Partway along a helix at the center of this site sits a glutamine, and the starting binder met it from two of its three loops, with side chains and with the backbone of CDR3. The target was a DUF2249 domain-containing protein from Rhodospirillales, and the binder was a nanobody. Both are numbered sequentially along the chains shown here.

Target sequence: MPQATSHSTESIVDVRTLVPAQRHAKIFELVNGLAPGASFILVNDHDPKPLYYQLEAEYPKQFTWTYVERGPEVWRVAIGKIAQAA

Starting binder: QVQLVESGGGLVQPGGSLRLSCAASGFTVSSYLLAWFRQAPGKEREGVSWLSARGGGSTYVDSVKDRFTISRHNANNTVYLQMNMLKPEDTAIYYCAALDGKRLGALDGEDYYWGQGTQVTVSS

That glutamine is Gln54. Around it the target offered greasy side chains (Phe28, Val31, Leu51), an aromatic neighbor (Tyr53), two histidines (His24, His46) and an acidic end (Glu56, Glu58). The binder's CDR2 faced mostly the acidic end, while CDR3 covered much of the rest. Every pose and every binding call below came from structure prediction; nothing was measured.

The first round made one swap in the binder's CDR2, Ser52→Gly. Ser52 had hydrogen-bonded to the target's Glu58. Computed binding held level, so the baseline stayed as it was. Gly52 only grazed Ala57 and Glu58, which suggests the lost hydrogen bond had counted for little.

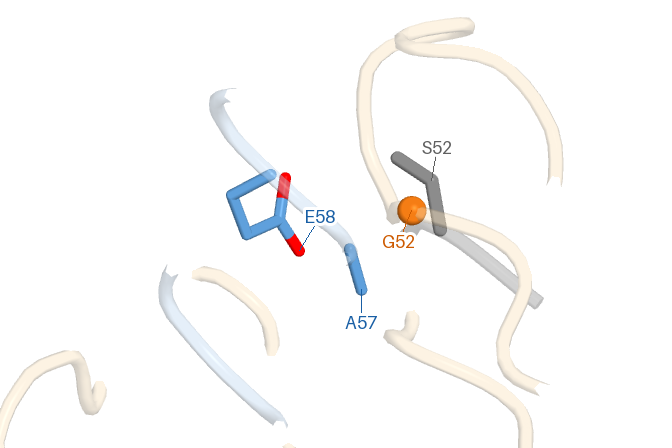
Close-up of Ser52→Gly, with the old side chain in gray, the new one in orange and the target's Ala57 and Glu58 in blue. Only one of the repeated predictions is pictured each time, with dashes for its possible hydrogen bonds; the text counts only contacts that most of the models share.

The second round joined two CDR3 swaps, Gly105→Leu/Gly109→Tyr. Gly105 had given Gln54 a backbone hydrogen bond, and Gly109 had only brushed Pro50. The pair was predicted to boost binding and became the baseline. Leu105 settled against Ile27, Phe28, Val31 and Leu51, and Tyr109 lay on Pro50. Nearby, the binder's Leu104 left Phe28 for His24 and now met Gln54 through a backbone hydrogen bond, while Thr59 lost its bond to the backbone of Glu56. A greasy side chain among greasy neighbors is a likely reason, but neither swap was tested alone.

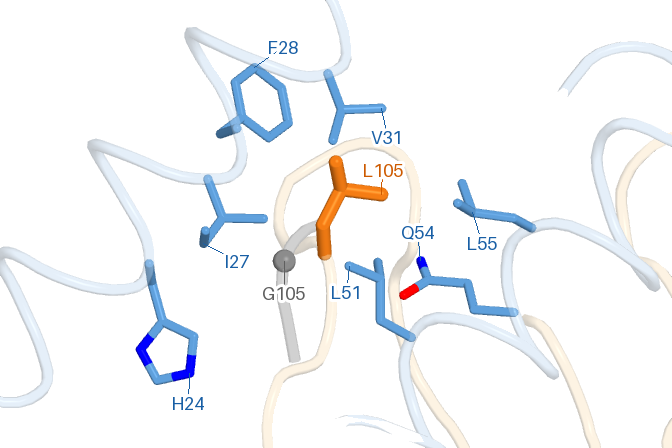
Close-up of Gly105→Leu, with the target's His24, Ile27, Phe28, Val31, Leu51, Gln54 and Leu55.

Next came Ser52→Arg/Leu105→Pro. Ser52 had its hydrogen bond to Glu58, and Leu105 its four greasy partners. This version ranked lower in predicted binding, and the baseline stood. Arg52 lay against Glu58. Pro105 kept only Phe28 from the greasy group, adding a backbone hydrogen bond to His24. Leu33 came away from Gln54, and Arg54 from the side chains of Glu58 and Tyr59. The poorer greasy cover from Pro105 may explain the drop, though Arg52 could share the blame.

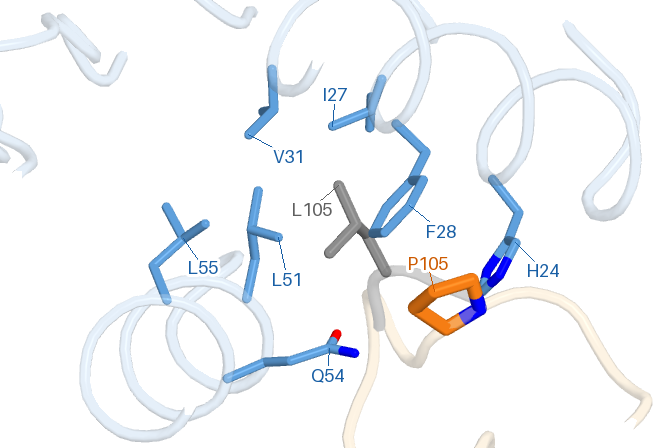
Close-up of Leu105→Pro, with the target's His24, Ile27, Phe28, Val31, Leu51, Gln54 and Leu55.

Round four changed CDR2 alone, with Arg54→Tyr. Arg54 had hydrogen-bonded to the backbone of Glu58 and rested against Glu58 and Tyr59. Predicted affinity was essentially unchanged, and the baseline was kept. Tyr54 found no lasting contact with the target, so the arginine's contacts were probably contributing little.

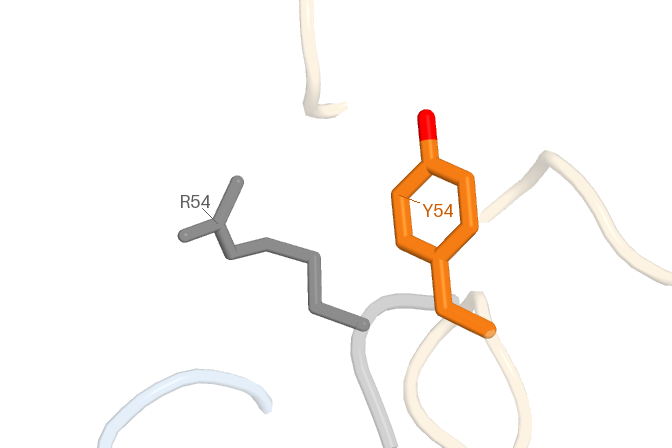
Close-up of Arg54→Tyr, the old binder laid onto the new pose, with no target residue close enough to be drawn.

The fifth round combined Ser52→Asp in CDR2 with Asp108→Glu in CDR3. Ser52 had held Glu58 by a hydrogen bond; Asp108 had sat only lightly by His46 and Pro50. Computed binding did not move appreciably, and the baseline remained. Asp52 merely skimmed Ala57 and Glu58, and Arg54 lost its packing on Glu58. Glu108 hydrogen-bonded to His46 and lay against it, probably helped by its extra length, yet the prediction showed no net gain.

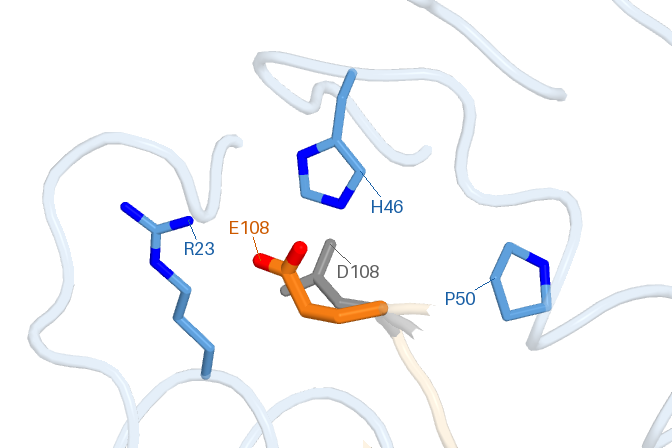
Close-up of Asp108→Glu, with the target's Arg23, His46 and Pro50.

Then two neighbors in CDR2 changed together, Ser52→Phe/Arg54→Gly. Ser52 had bonded to Glu58, and Arg54 had reached that residue's backbone while touching Tyr59. The pair was predicted to diminish binding severely, so the baseline was retained. The model gave no dependable placement, leaving no new contacts to interpret. Bulky, greasy Phe52 may have suited the polar, acidic surroundings badly, but Gly54 cannot be cleared.

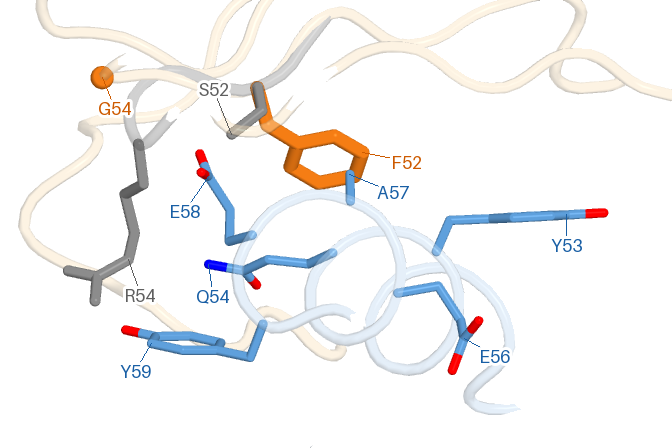
Close-up of Ser52→Phe/Arg54→Gly, the variant laid onto the earlier design's pose, with the target's Tyr53, Gln54, Glu56, Ala57, Glu58 and Tyr59.

Round seven returned to CDR3 with Leu99→Tyr/Leu105→Glu. Leu99 had rested on Gln54, and Leu105 on Ile27, Phe28, Val31 and Leu51. Predicted affinity decreased, and the baseline held. Tyr99 still touched Gln54. Glu105 met His24, Ile27 and Phe28 and made a backbone hydrogen bond to Gln54, but lost Val31 and Leu51. Around it, Leu104 moved from His24 to Val31 and Tyr59. A charged side chain among greasy ones is a plausible cause, with Tyr99's share unknown.

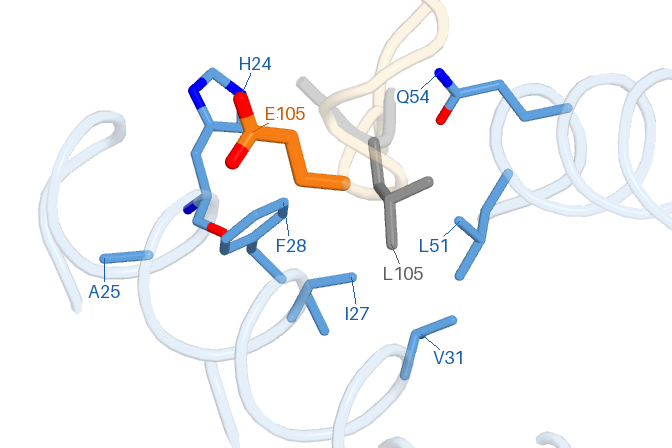
Close-up of Leu105→Glu, with the target's His24, Ala25, Ile27, Phe28, Val31, Leu51 and Gln54.

Arg54→Tyr came back in round eight, joined by Thr59→Pro, also in CDR2. Arg54 had its contacts with Glu58 and Tyr59; Thr59 had only grazed Ala57. The result was a tie in predicted binding, and the baseline stayed put. Tyr54 again held nothing steadily. Pro59 lay against Glu56 and Ala57, and the binder's Gly57 gained a backbone-to-backbone hydrogen bond with Ala57. Ser52 still touched Glu58 but lost its hydrogen bond. The contacts do not explain why these additions brought no gain.

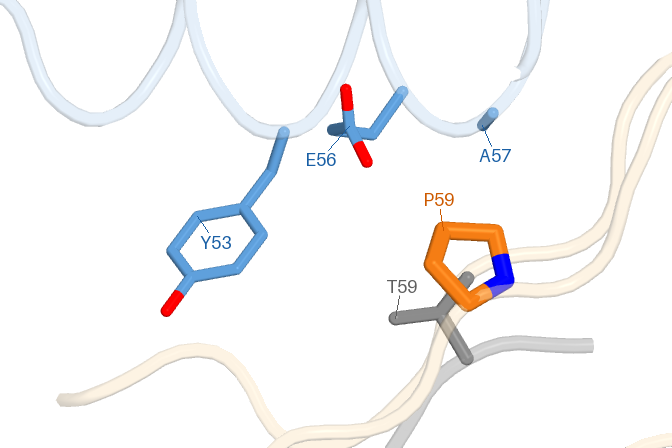
Close-up of Thr59→Pro, with the target's Tyr53, Glu56 and Ala57.

The ninth round tested Asp108→Gln by itself. Asp108 had been a light neighbor of His46 and Pro50. Computed binding stayed flat, and so did the baseline. Gln108 rested against His46, a firmer contact that apparently added little on its own.

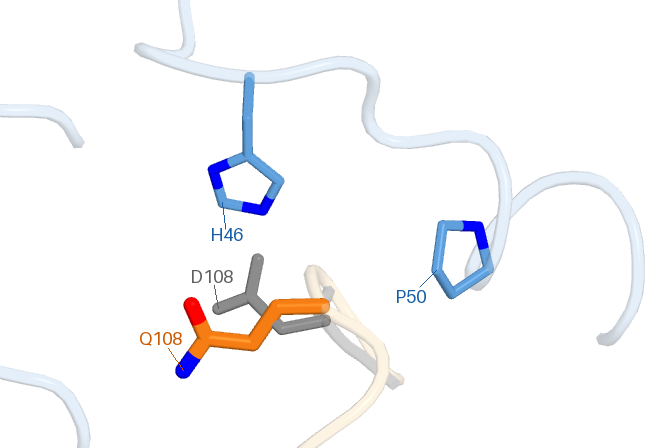
Close-up of Asp108→Gln, with the target's His46 and Pro50.

Ser52→Asn followed, again at the CDR2 position that had hydrogen-bonded to Glu58. Predicted affinity neither rose nor fell noticeably, and the baseline was unchanged. Asn52 hydrogen-bonded to the backbone of Ala57 instead, while Arg54 lost its packing on Glu58. One polar contact had probably stood in for another.

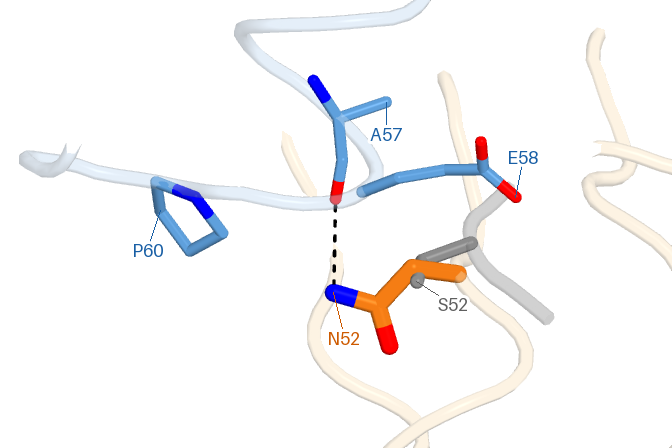
Close-up of Ser52→Asn, with the target's Ala57, Glu58 and Pro60.

Round eleven paired Arg54→Asp in CDR2 with Leu99→Ser in CDR3. Arg54 had touched Glu58 and Tyr59, and Leu99 had lain on Gln54. The double swap ranked lower in predicted binding and was not carried forward. Asp54 had no lasting contact. Ser99 replaced its predecessor's packing with a hydrogen bond to Gln54, and Ser52 lost its bond to Glu58. A negative charge brought near the acidic end may have hurt, but losing the greasy Leu99 is an equally open explanation.

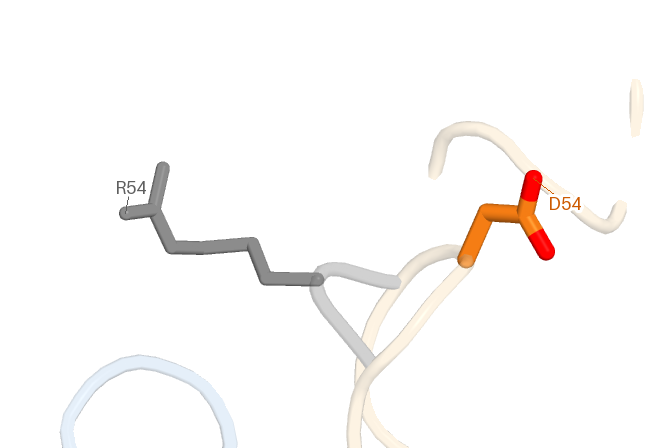
Close-up of Arg54→Asp, the old binder laid onto the new pose, with no target residue close enough to be drawn.

The twelfth round made a single CDR2 swap, Trp50→Leu. Trp50 had lain against Tyr53 and Ala57. Computed binding went up by a large margin, and this design became the baseline. Leu50 touched the same two residues, so the listed contacts do not explain the gain. A smaller greasy side chain may simply fit better there.

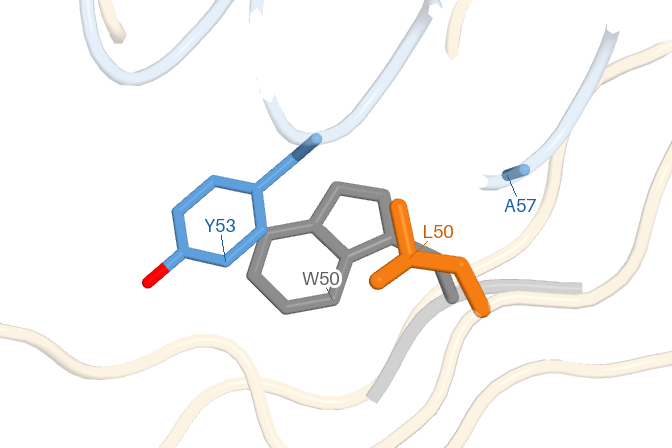
Close-up of Trp50→Leu, with the target's Tyr53 and Ala57.

Ala106→Gly then trimmed a small CDR3 side chain. Ala106 had rested on Pro50 and made a backbone hydrogen bond to Gln54. The swap was predicted to diminish binding, leaving the baseline in place. Gly106 kept that bond and added a backbone-to-backbone one with Leu51, but lost Pro50. Leu105 also came away from Leu51, and Tyr112 from Pro50. The missing methyl group probably cost useful greasy contact.

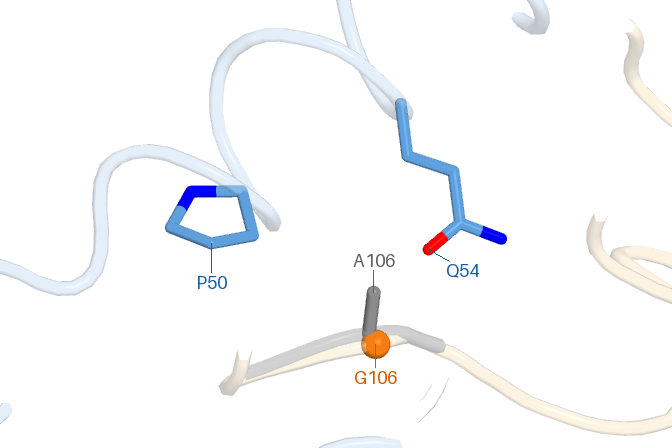
Close-up of Ala106→Gly, with the target's Pro50 and Gln54.

In round fourteen the swap was Tyr112→Trp, still in CDR3. Tyr112 had hydrogen-bonded to the backbone of Pro50 and lain against that residue. Predicted binding came out level, and the baseline carried on. Trp112 only skimmed Pro50, Tyr53 and Gln54, while Ala106 exchanged Pro50 for a backbone-to-backbone bond with Leu51. The contacts do not show clearly what made up for the loss.

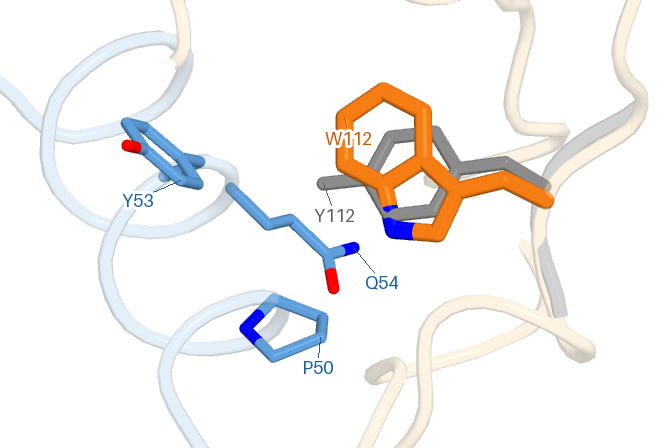
Close-up of Tyr112→Trp, with the target's Pro50, Tyr53 and Gln54.

Round fifteen joined Leu33→Phe in CDR1 with Asp108→Gln in CDR3. Leu33 had rested on Gln54 and Glu58; Asp108, in this baseline, both hydrogen-bonded to His46 and lay against it. Predicted affinity increased, and the pair became the baseline. Phe33 met Tyr53, Gln54 and Ala57, while Gln108 kept both contacts with His46. Leu105 gained Gln54 and a backbone hydrogen bond to His24, and Leu107 gained one to Asn44. Arg54 and Leu99 lost packing. An aromatic ring beside Tyr53 is the likelier source of the gain, since Gln108 alone had made no difference on an earlier baseline, but Phe33 was never isolated.

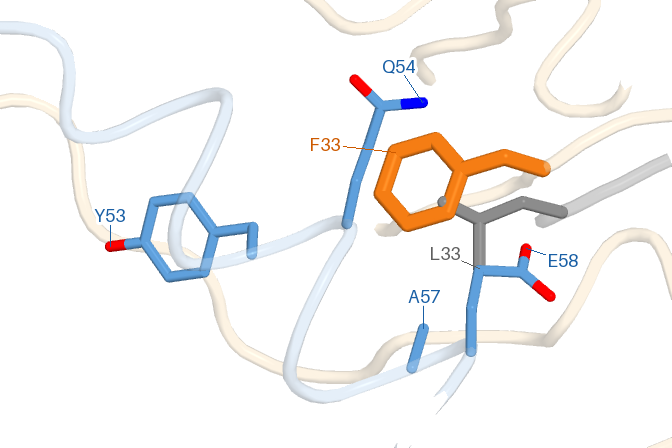
Close-up of Leu33→Phe, with the target's Tyr53, Gln54, Ala57 and Glu58.

Round sixteen put Leu104→Pro together with Tyr112→Gly in CDR3. Leu104 had packed on His24 and made a backbone hydrogen bond to Gln54; Tyr112 had held Pro50 by its backbone and its side chain. Computed binding went down drastically, and the baseline survived. No trustworthy pose emerged, so the new contacts cannot be read. Losing two large side chains at once may be the reason, with no way to divide the blame.

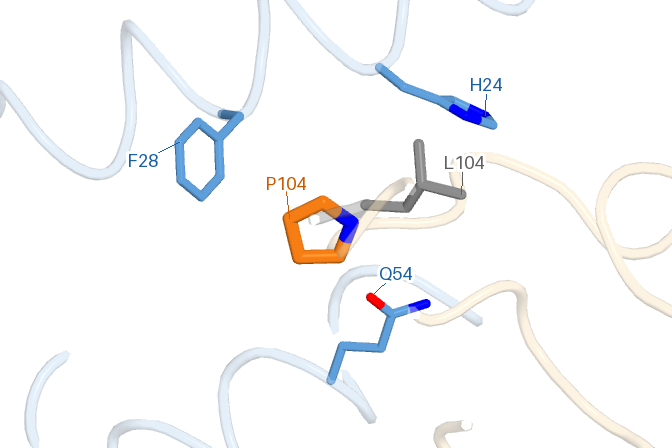
Close-up of Leu104→Pro, with the target's His24, Phe28 and Gln54.

That closed the series, with the round-fifteen design as the overall best. It carried Leu33→Phe, Trp50→Leu, Gly105→Leu, Asp108→Gln and Gly109→Tyr, and was predicted to bind far better than the start.

Final binder: QVQLVESGGGLVQPGGSLRLSCAASGFTVSSYFLAWFRQAPGKEREGVSLLSARGGGSTYVDSVKDRFTISRHNANNTVYLQMNMLKPEDTAIYYCAALDGKRLLALQYEDYYWGQGTQVTVSS

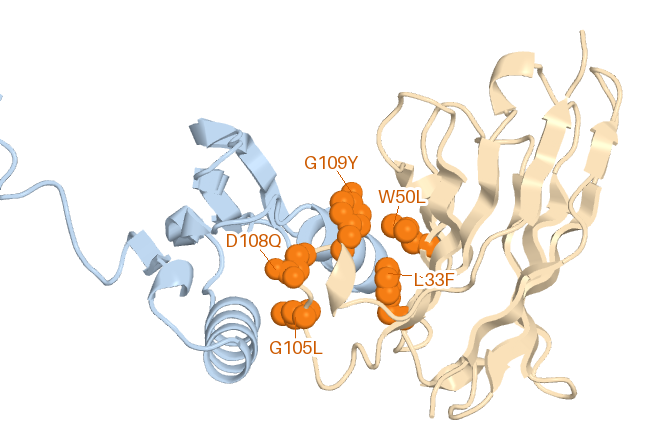
The whole final complex, with the target in pale blue, the binder in pale orange and the side chains that differ from the start as orange spheres.

For this target, the predictions favor a greasy CDR3 core. Position 105 wants a leucine-like side chain against Ile27, Phe28, Val31 and Leu51; proline and glutamate there both came with losses, though always beside another swap. Ala106 is worth keeping, since glycine alone did worse. Position 50 favors leucine over tryptophan against Tyr53 and Ala57, the clearest single-swap lesson here. Phenylalanine at 33 looks promising beside Tyr53 and Gln54, with the doubt that it arrived with Gln108.

At the edges, the predictions were more forgiving. Position 52 tolerated small or polar side chains near Glu58, while arginine and phenylalanine appeared only in losing pairs. Position 54 accepted tyrosine, but aspartate near the acidic end is a risk not yet isolated. Position 108 can be aspartate, glutamate or glutamine beside His46. An aromatic at 112 seems sensible near Pro50, as tyrosine and tryptophan came out level. It is prudent to avoid glycine there, proline at 104, and polar replacements for Leu99, although each of those warnings rests on swaps made together.